# Editing a nanobody against UPF0758 protein Sde_3678

Target, the MPN domain of UPF0758 protein Sde_3678 from Saccharophagus degradans: SLTSTTAVKQFVSAQLRHRQSEVFALILLNTQNQLIKFVELFNGTIDSASVYPREVVKTALSHNAAAVILAHNHPSGIAEPSEPDKAITKRLQQALQLVDIRTLDHLVVGDTEAVSFAERGWI

Starting nanobody, numbered sequentially along the chain: EVQLVESGGGLVQAGGSLGLSCSASGLTLSENVNGWYRQAPGKQREFVARILSDGRIQYADTVKGRFTISRDNAKNTVYLQMNSLKPEDTAVYYCSSLDDDLVKYWGQGTLVTVSS

The two are predicted to dock like this:
């Protein structure tokens, strides 16, 4: 169950920390914040040229998500979010708002820990 | 110029039914995500129902089983059939359409009043 930030970090880390390239994924949640599906959407550098808001919106709608958690890994092992990570998060949050889908968090996964945008006060 | 025009609003008794329609010009509804929203006086606008370009349908929990959204591609029109109406369904109902470039269009709204 994904009822706390710690649980979400553990789940996402298990999915992504071993990956050799950057992978951008969505955790799709229903109105009760229960997991609908974990979806890997993009592979490669996380920025406006490789992450497409229309595809994120389409995916979330196709699974009837009420909320999402954004996630990606840094193959370097360093979980600290970059400025491009912050910029794309804002763009995706705005796009998802167009279809009434809340963005609850963005998790960046490194080798030993994950960083939560929500815990940093950025969301 | 893109226009969405709602019609069918009015006064209806609790337990009654009412059908809304939304005619579009300047865009093709079948290519977009089309929806209905409502706003009661003094409250925030809330999602009611939507139909995706591939035909899949989603409803707010508060209207499931009572409301039905549909789309007629030949008439470029989206409908909302509202049954078992309650006083809390009283609101201005707005049609919306979201295109593939994430541009969202709104109609001017049609008032639905449900009397007890």

All structures and binding effects described here are computed, not measured.

## Step 1: Leu98→Ile

Would Leu98→Ile, in the binder's CDR3, be likely to compromise its hold on the target?

Prediction: Yes, severely. The binder's Leu98 packs against a helix residue that happens to share its name and number, the target's Leu98. With isoleucine, the binder cannot be placed reliably. Isoleucine is equally hydrophobic but branches nearer the backbone, which may suit this version of the loop poorly. The starting design remains the running best.

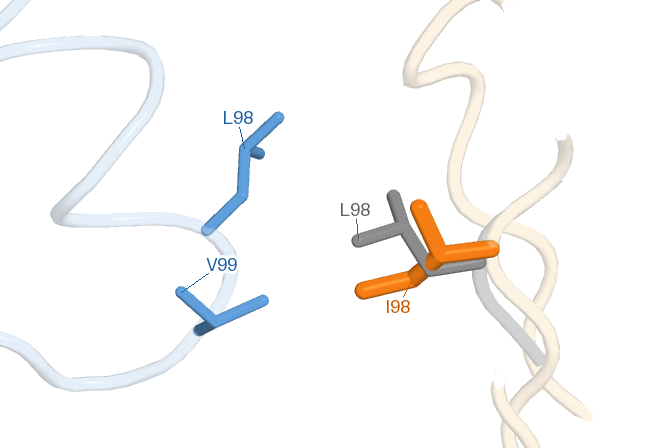
Leu98→Ile beside target Leu98 and Val99, with the old side chain gray, the new one orange and target residues blue. In every panel, a dashed line is a polar contact in that particular model; only those that persist from model to model count as bonds in the text.

## Step 2: Leu29→Phe, Leu98→Ile and Asp100→Gln

How does a variant with Leu29→Phe in CDR1, plus Leu98→Ile and Asp100→Gln in CDR3, compare with the running best in affinity?

Prediction: It falls far short. In the starting binder, Leu29 has no lasting contact with the target, Leu98 meets target Leu98, and Asp100 only grazes target Arg54. The variant has no dependable pose. Leu98→Ile is already costly alone, so little can be learned about the other edits.

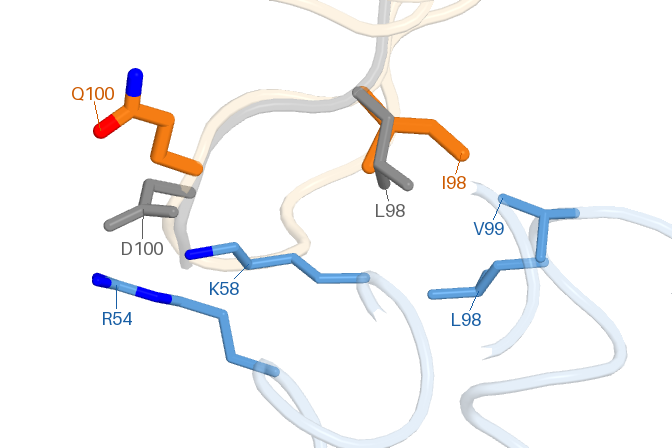
Leu98→Ile and Asp100→Gln with target Arg54, Lys58, Leu98 and Val99.

## Step 3: Leu102→Tyr

Does Leu102→Tyr in CDR3 enhance binding to the target?

Prediction: No, it reduces binding. The binder's Leu102 rests against Pro53, Arg54 and Val57 on a target helix, a surface suited to a compact nonpolar side chain. With tyrosine, the pose becomes uncertain. A rigid ring tipped with a hydroxyl may be too long for that spot.

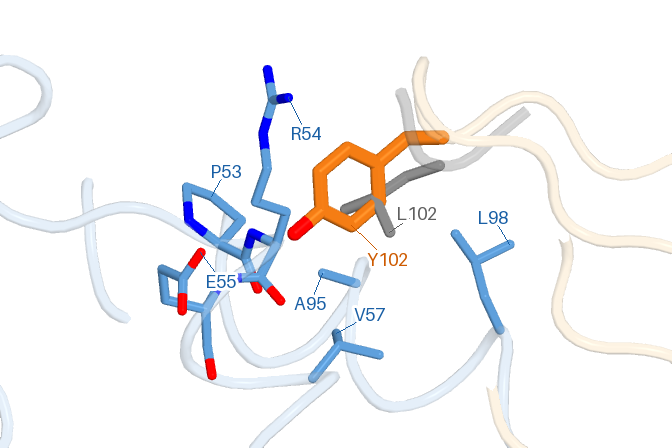
Leu102→Tyr laid onto the earlier design's pose, near target Pro53, Arg54, Val57 and Leu98.

## Step 4: Leu52→Asp, Gln58→Leu and Lys104→Phe

Is the binder's hold likely to suffer from Leu52→Asp and Gln58→Leu in CDR2, together with Lys104→Phe in CDR3?

Prediction: Yes, greatly. The binder's Leu52 packs on target Leu61, while its Gln58 hydrogen-bonds to that residue's backbone and leans on target Asn64. Its Lys104 hydrogen-bonds to the backbone of target Leu98.

No credible complex emerges after the edits. They put a charge where a hydrophobic contact was and remove side chains able to donate hydrogen bonds, and any of these changes could be responsible.

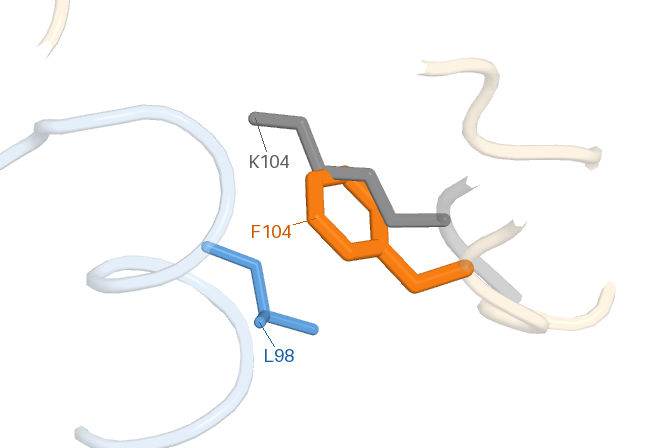
Lys104→Phe next to target Leu98.

## Step 5: Arg50→Phe

How does the affinity of the Arg50→Phe variant, edited in CDR2, compare with that of the running best?

Prediction: It is far lower. The binder's Arg50 packs against target Leu61 and Val99, hydrogen-bonds to the Val99 backbone and forms a salt bridge with Asp100 in a target loop. Phenylalanine could offer nonpolar packing but neither polar interaction, which may be why the variant finds no convincing position.

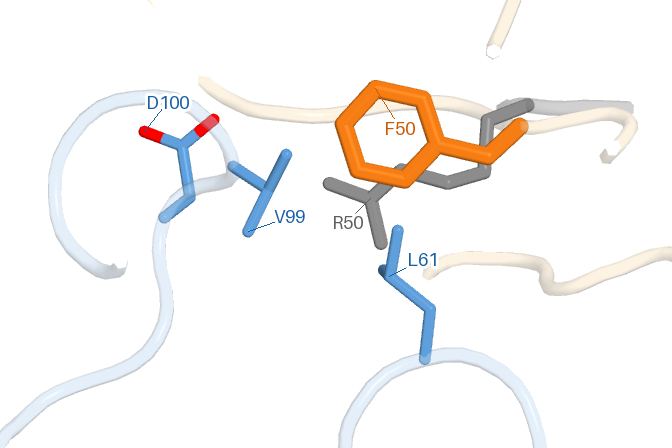
Arg50→Phe with target Leu61, Val99 and Asp100.

## Step 6: Asp100→Ser

Does Asp100→Ser in the binder's CDR3 strengthen binding?

Prediction: No, it weakens binding. The aspartate only brushes target Arg54, yet with serine the binder's placement is unreliable. Opposite charges attract even without close packing, so the negative charge may contribute more than the faint contact suggests.

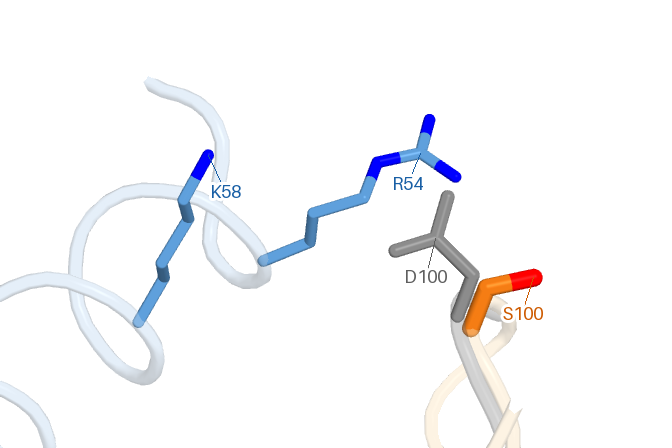
Asp100→Ser near target Arg54 and Lys58.

## Step 7: Arg56→His, Asp100→Trp and Leu102→Trp

Would Arg56→His in CDR2, with Asp100→Trp and Leu102→Trp in CDR3, be likely to compromise the hold?

Prediction: Yes, by a wide margin. The binder's Arg56 lies against target Ser62 and hydrogen-bonds to its backbone. Its Asp100 and Leu102 both face the helix carrying target Arg54. The variant yields no trustworthy pose. The tryptophans may crowd that helix, and the acidic partner for Arg54 is gone, but the effects cannot be separated.

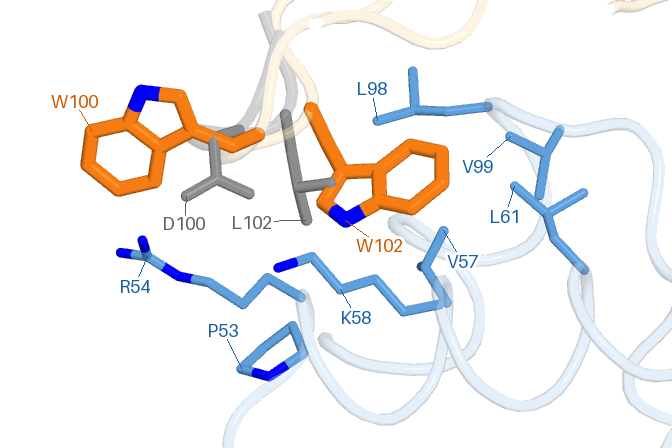
Leu102→Trp and Asp100→Trp laid onto the earlier design's pose, near target Pro53, Arg54, Val57 and Lys58.

## Step 8: Ile57→Thr

How does the Ile57→Thr variant, edited in CDR2, stand against the running best in affinity?

Prediction: It outperforms the running best and takes its place. Neither isoleucine nor threonine makes steady contact with the target here, so direct contacts do not explain the gain. Threonine keeps the branched shape while adding polarity, which might help CDR2 settle.

Elsewhere in this design, the binder's Asp100 forms a salt bridge with target Arg54 and hydrogen-bonds to it through its own backbone. Thr57 is carried forward.

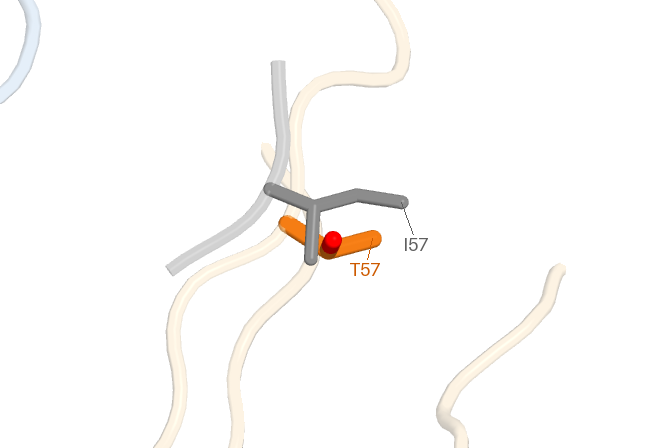
Ile57→Thr, with no target residue close enough to be drawn.

## Step 9: Asp100→Gln

Does Asp100→Gln in CDR3 improve binding now that Thr57 is in place?

Prediction: No, it reduces binding. Glutamine still packs against target Arg54, but the salt bridge and backbone hydrogen bond disappear. As with serine, a neutral polar side chain seems an inadequate substitute for a negative charge opposite this arginine.

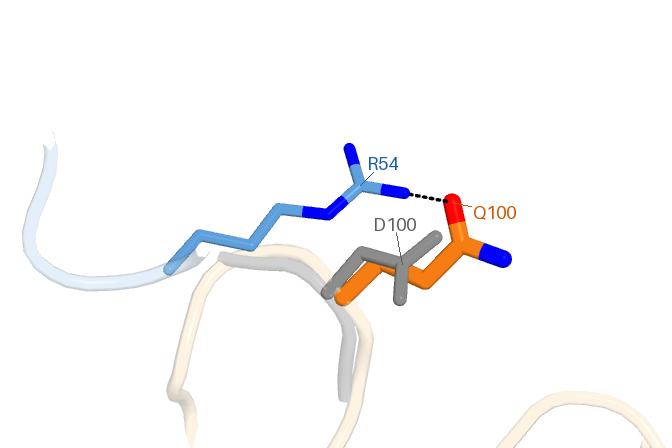
Asp100→Gln beside target Arg54.

## Step 10: Arg56→Ser, Thr57→Ile and Gln58→Phe

Would the CDR2 edits Arg56→Ser, Thr57→Ile and Gln58→Phe be likely to loosen the hold?

Prediction: Yes, drastically. In the running best, Arg56 and Gln58 hydrogen-bond to the backbone of target Ser62 and Leu61, respectively. The variant has no well-defined pose. Serine is probably too short to stand in for arginine, phenylalanine's ring cannot replace glutamine's amide, and Ile57 undoes the earlier gain. Each edit's share is unknown.

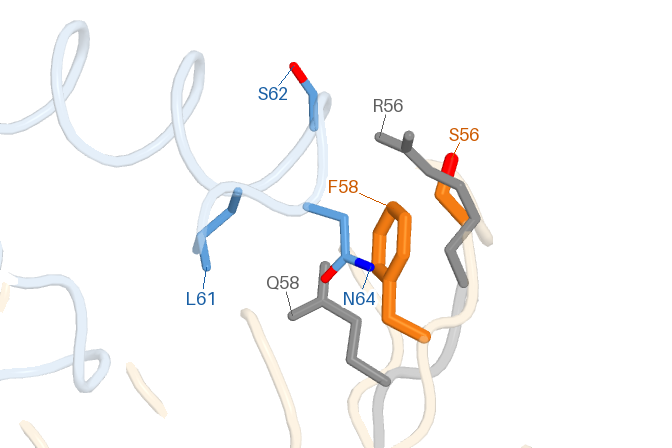
Gln58→Phe and Arg56→Ser with target Leu61, Ser62 and Asn64.

## Step 11: Arg56→Ser, Gln58→Asn and Asp100→Trp

How does affinity with Arg56→Ser and Gln58→Asn in CDR2, plus Asp100→Trp in CDR3, compare with the running best?

Prediction: It falls short. The binder's Ser56 loses touch with target Ser62. Its shorter Asn58 still packs on target Asn64 and now hydrogen-bonds to it, but gives up the bond to the Leu61 backbone.

The binder's Trp100 spreads across target Arg54, Val57 and Lys58 with no salt bridge, while its unedited Leu102 loses contact with Val57. The added packing apparently does not repay these combined losses.

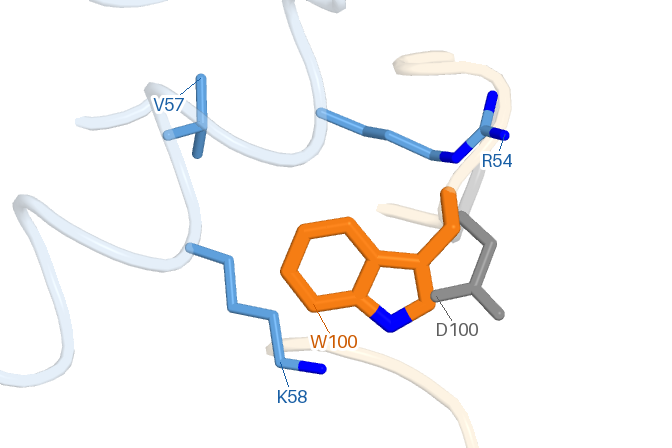
Asp100→Trp against target Arg54, Val57 and Lys58.

## Step 12: Leu102→Phe

Does Leu102→Phe in CDR3 enhance binding?

Prediction: No, it reduces binding sharply. The leucine's packing on target Pro53, Arg54 and Val57 gives way to an uncertain pose. Phenylalanine lacks tyrosine's hydroxyl and still fares badly, suggesting that the ring's size or flat shape is the difficulty.

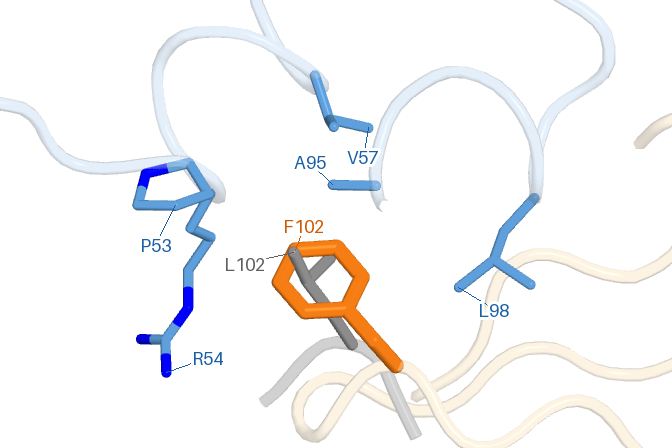
Leu102→Phe near target Pro53, Arg54, Val57, Ala95 and Leu98.

## Step 13: Arg56→Gln, Leu98→Ile and Val103→Thr

Would Arg56→Gln in CDR2, with Leu98→Ile and Val103→Thr in CDR3, be likely to compromise the hold?

Prediction: Unlikely; the hold probably tightens. The binder's Gln56 only skims target Ser62, losing arginine's hydrogen bond. Its Ile98 packs on target Leu98 as leucine did, and position 103 makes no steady contact as either valine or threonine.

These contacts do not account for the gain, and no single edit can claim it. Leu98→Ile is very costly in step 1, so its effect seems to depend on the surrounding sequence. All three edits are carried forward in the new running best.

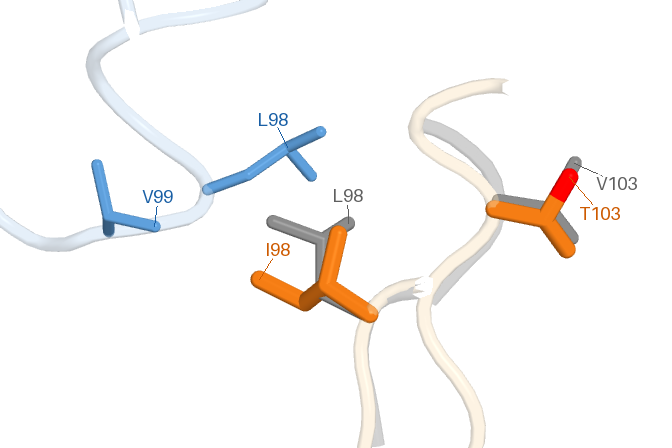
Leu98→Ile and Val103→Thr with target Leu98 and Val99.

## Step 14: Arg50→Tyr, Leu102→Ile and Lys104→Arg

How does a variant with Arg50→Tyr in CDR2, plus Leu102→Ile and Lys104→Arg in CDR3, compare with the running best in affinity?

Prediction: It falls far behind. Beforehand, the binder's Arg50 pairs with target Asp100, its Leu102 sits on the Arg54 helix, and its Lys104 both packs on target Leu98 and bonds to its backbone. Afterward, no pose is reliable. Losing the charge at position 50 is a plausible cause, given step 5, though the two conservative edits also alter side-chain shape at the interface.

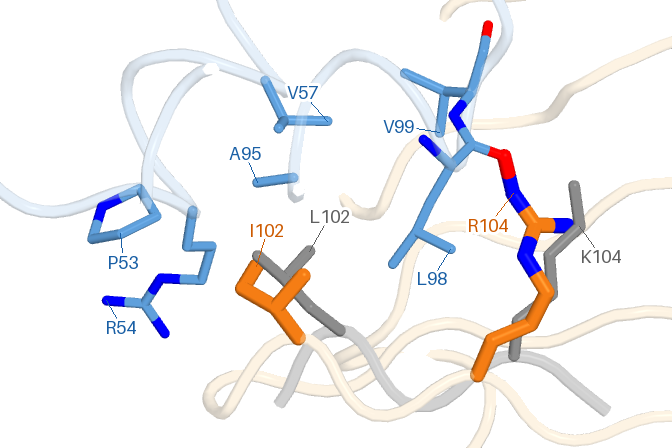
Leu102→Ile and Lys104→Arg near target Pro53, Arg54, Val57 and Leu98.

## Step 15: Arg50→Tyr, Gln58→Thr and Lys104→Gln

Do Arg50→Tyr and Gln58→Thr in CDR2, with Lys104→Gln in CDR3, strengthen binding?

Prediction: No, they weaken it greatly. The binder is modelled in a different pose, with these positions away from their old partners around target Leu61, Leu98 and Asp100. Its Tyr50 now packs on target Phe11, Ala14 and Gln15, and its Thr58 on Phe11 and Leu35. Its Gln104 lightly touches target Ala14, Arg17 and His18. The move probably reflects the loss of the original polar anchors more than any attraction to the new surface.

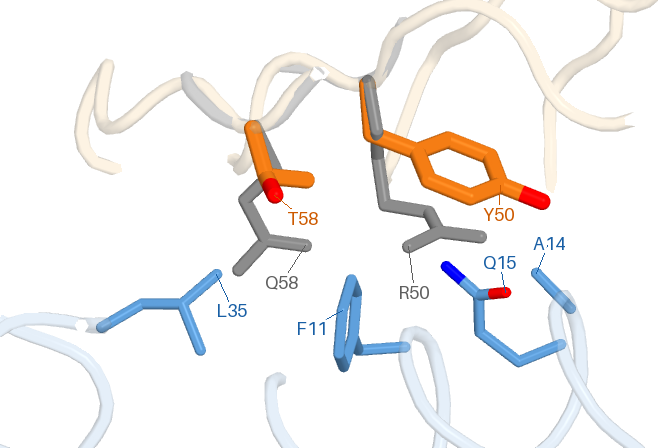
Arg50→Tyr and Gln58→Thr with target Phe11, Ala14, Gln15 and Leu35, the old binder laid onto the new pose.

## Step 16: Arg50→Lys

Would Arg50→Lys in CDR2 be likely to compromise the hold?

Prediction: Yes, severely. Lysine keeps the positive charge, yet the binder cannot be positioned with confidence. Arginine's longer reach and broad guanidinium group probably let it engage target Asp100 and the Val99 backbone together while packing on Leu61. Neither lysine nor an aromatic ring appears able to do all of that.

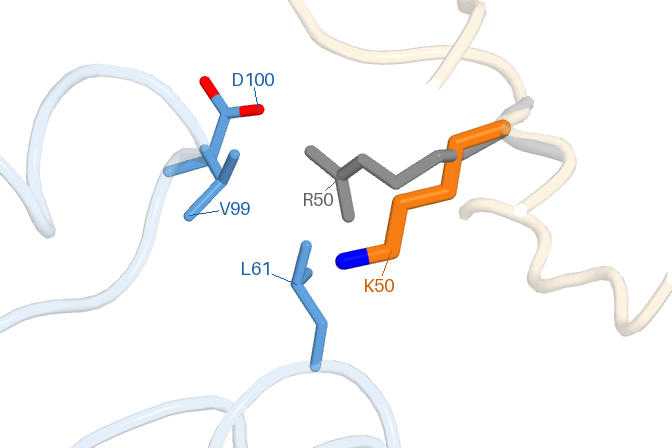
Arg50→Lys laid onto the earlier design's pose, with target Leu61, Val99 and Asp100.

## The overall best design

The best design comes from step 13 and carries Arg56→Gln, Ile57→Thr, Leu98→Ile and Val103→Thr. It is predicted to bind far better than the start, with moderate confidence in the modelled interface.

Final sequence: EVQLVESGGGLVQAGGSLGLSCSASGLTLSENVNGWYRQAPGKQREFVARILSDGQTQYADTVKGRFTISRDNAKNTVYLQMNSLKPEDTAVYYCSSIDDDLTKYWGQGTLVTVSS

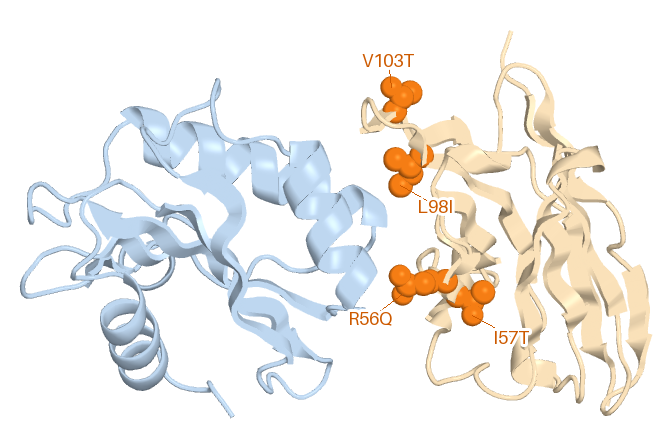
The whole final complex, with the target pale blue, the binder pale orange and side chains that differ from the start as orange spheres.

## What this target wants from a binder

The predictions favor nonpolar packing on the target's helices, secured by well-placed polar groups. The clearest preferences on the binder are arginine at 50, facing target Val99 and Asp100, aspartate at 100, facing target Arg54, and leucine at 102, against target Pro53, Arg54 and Val57.

The binder's Val33 and Leu52 cover target Leu61, its Ile98 meets target Leu98, and its framework Tyr37 hydrogen-bonds to target Asp100. Its Gln58 and Lys104 supply hydrogen bonds to the target backbone and look worth keeping, although neither is edited alone. Away from the contacts, threonine is favored over isoleucine at binder position 57, while the hydrogen bond from Arg56 appears dispensable.

The predictions argue against replacing the binder's Arg50, even with lysine, against neutralizing its Asp100, and against putting an aromatic ring at its position 102.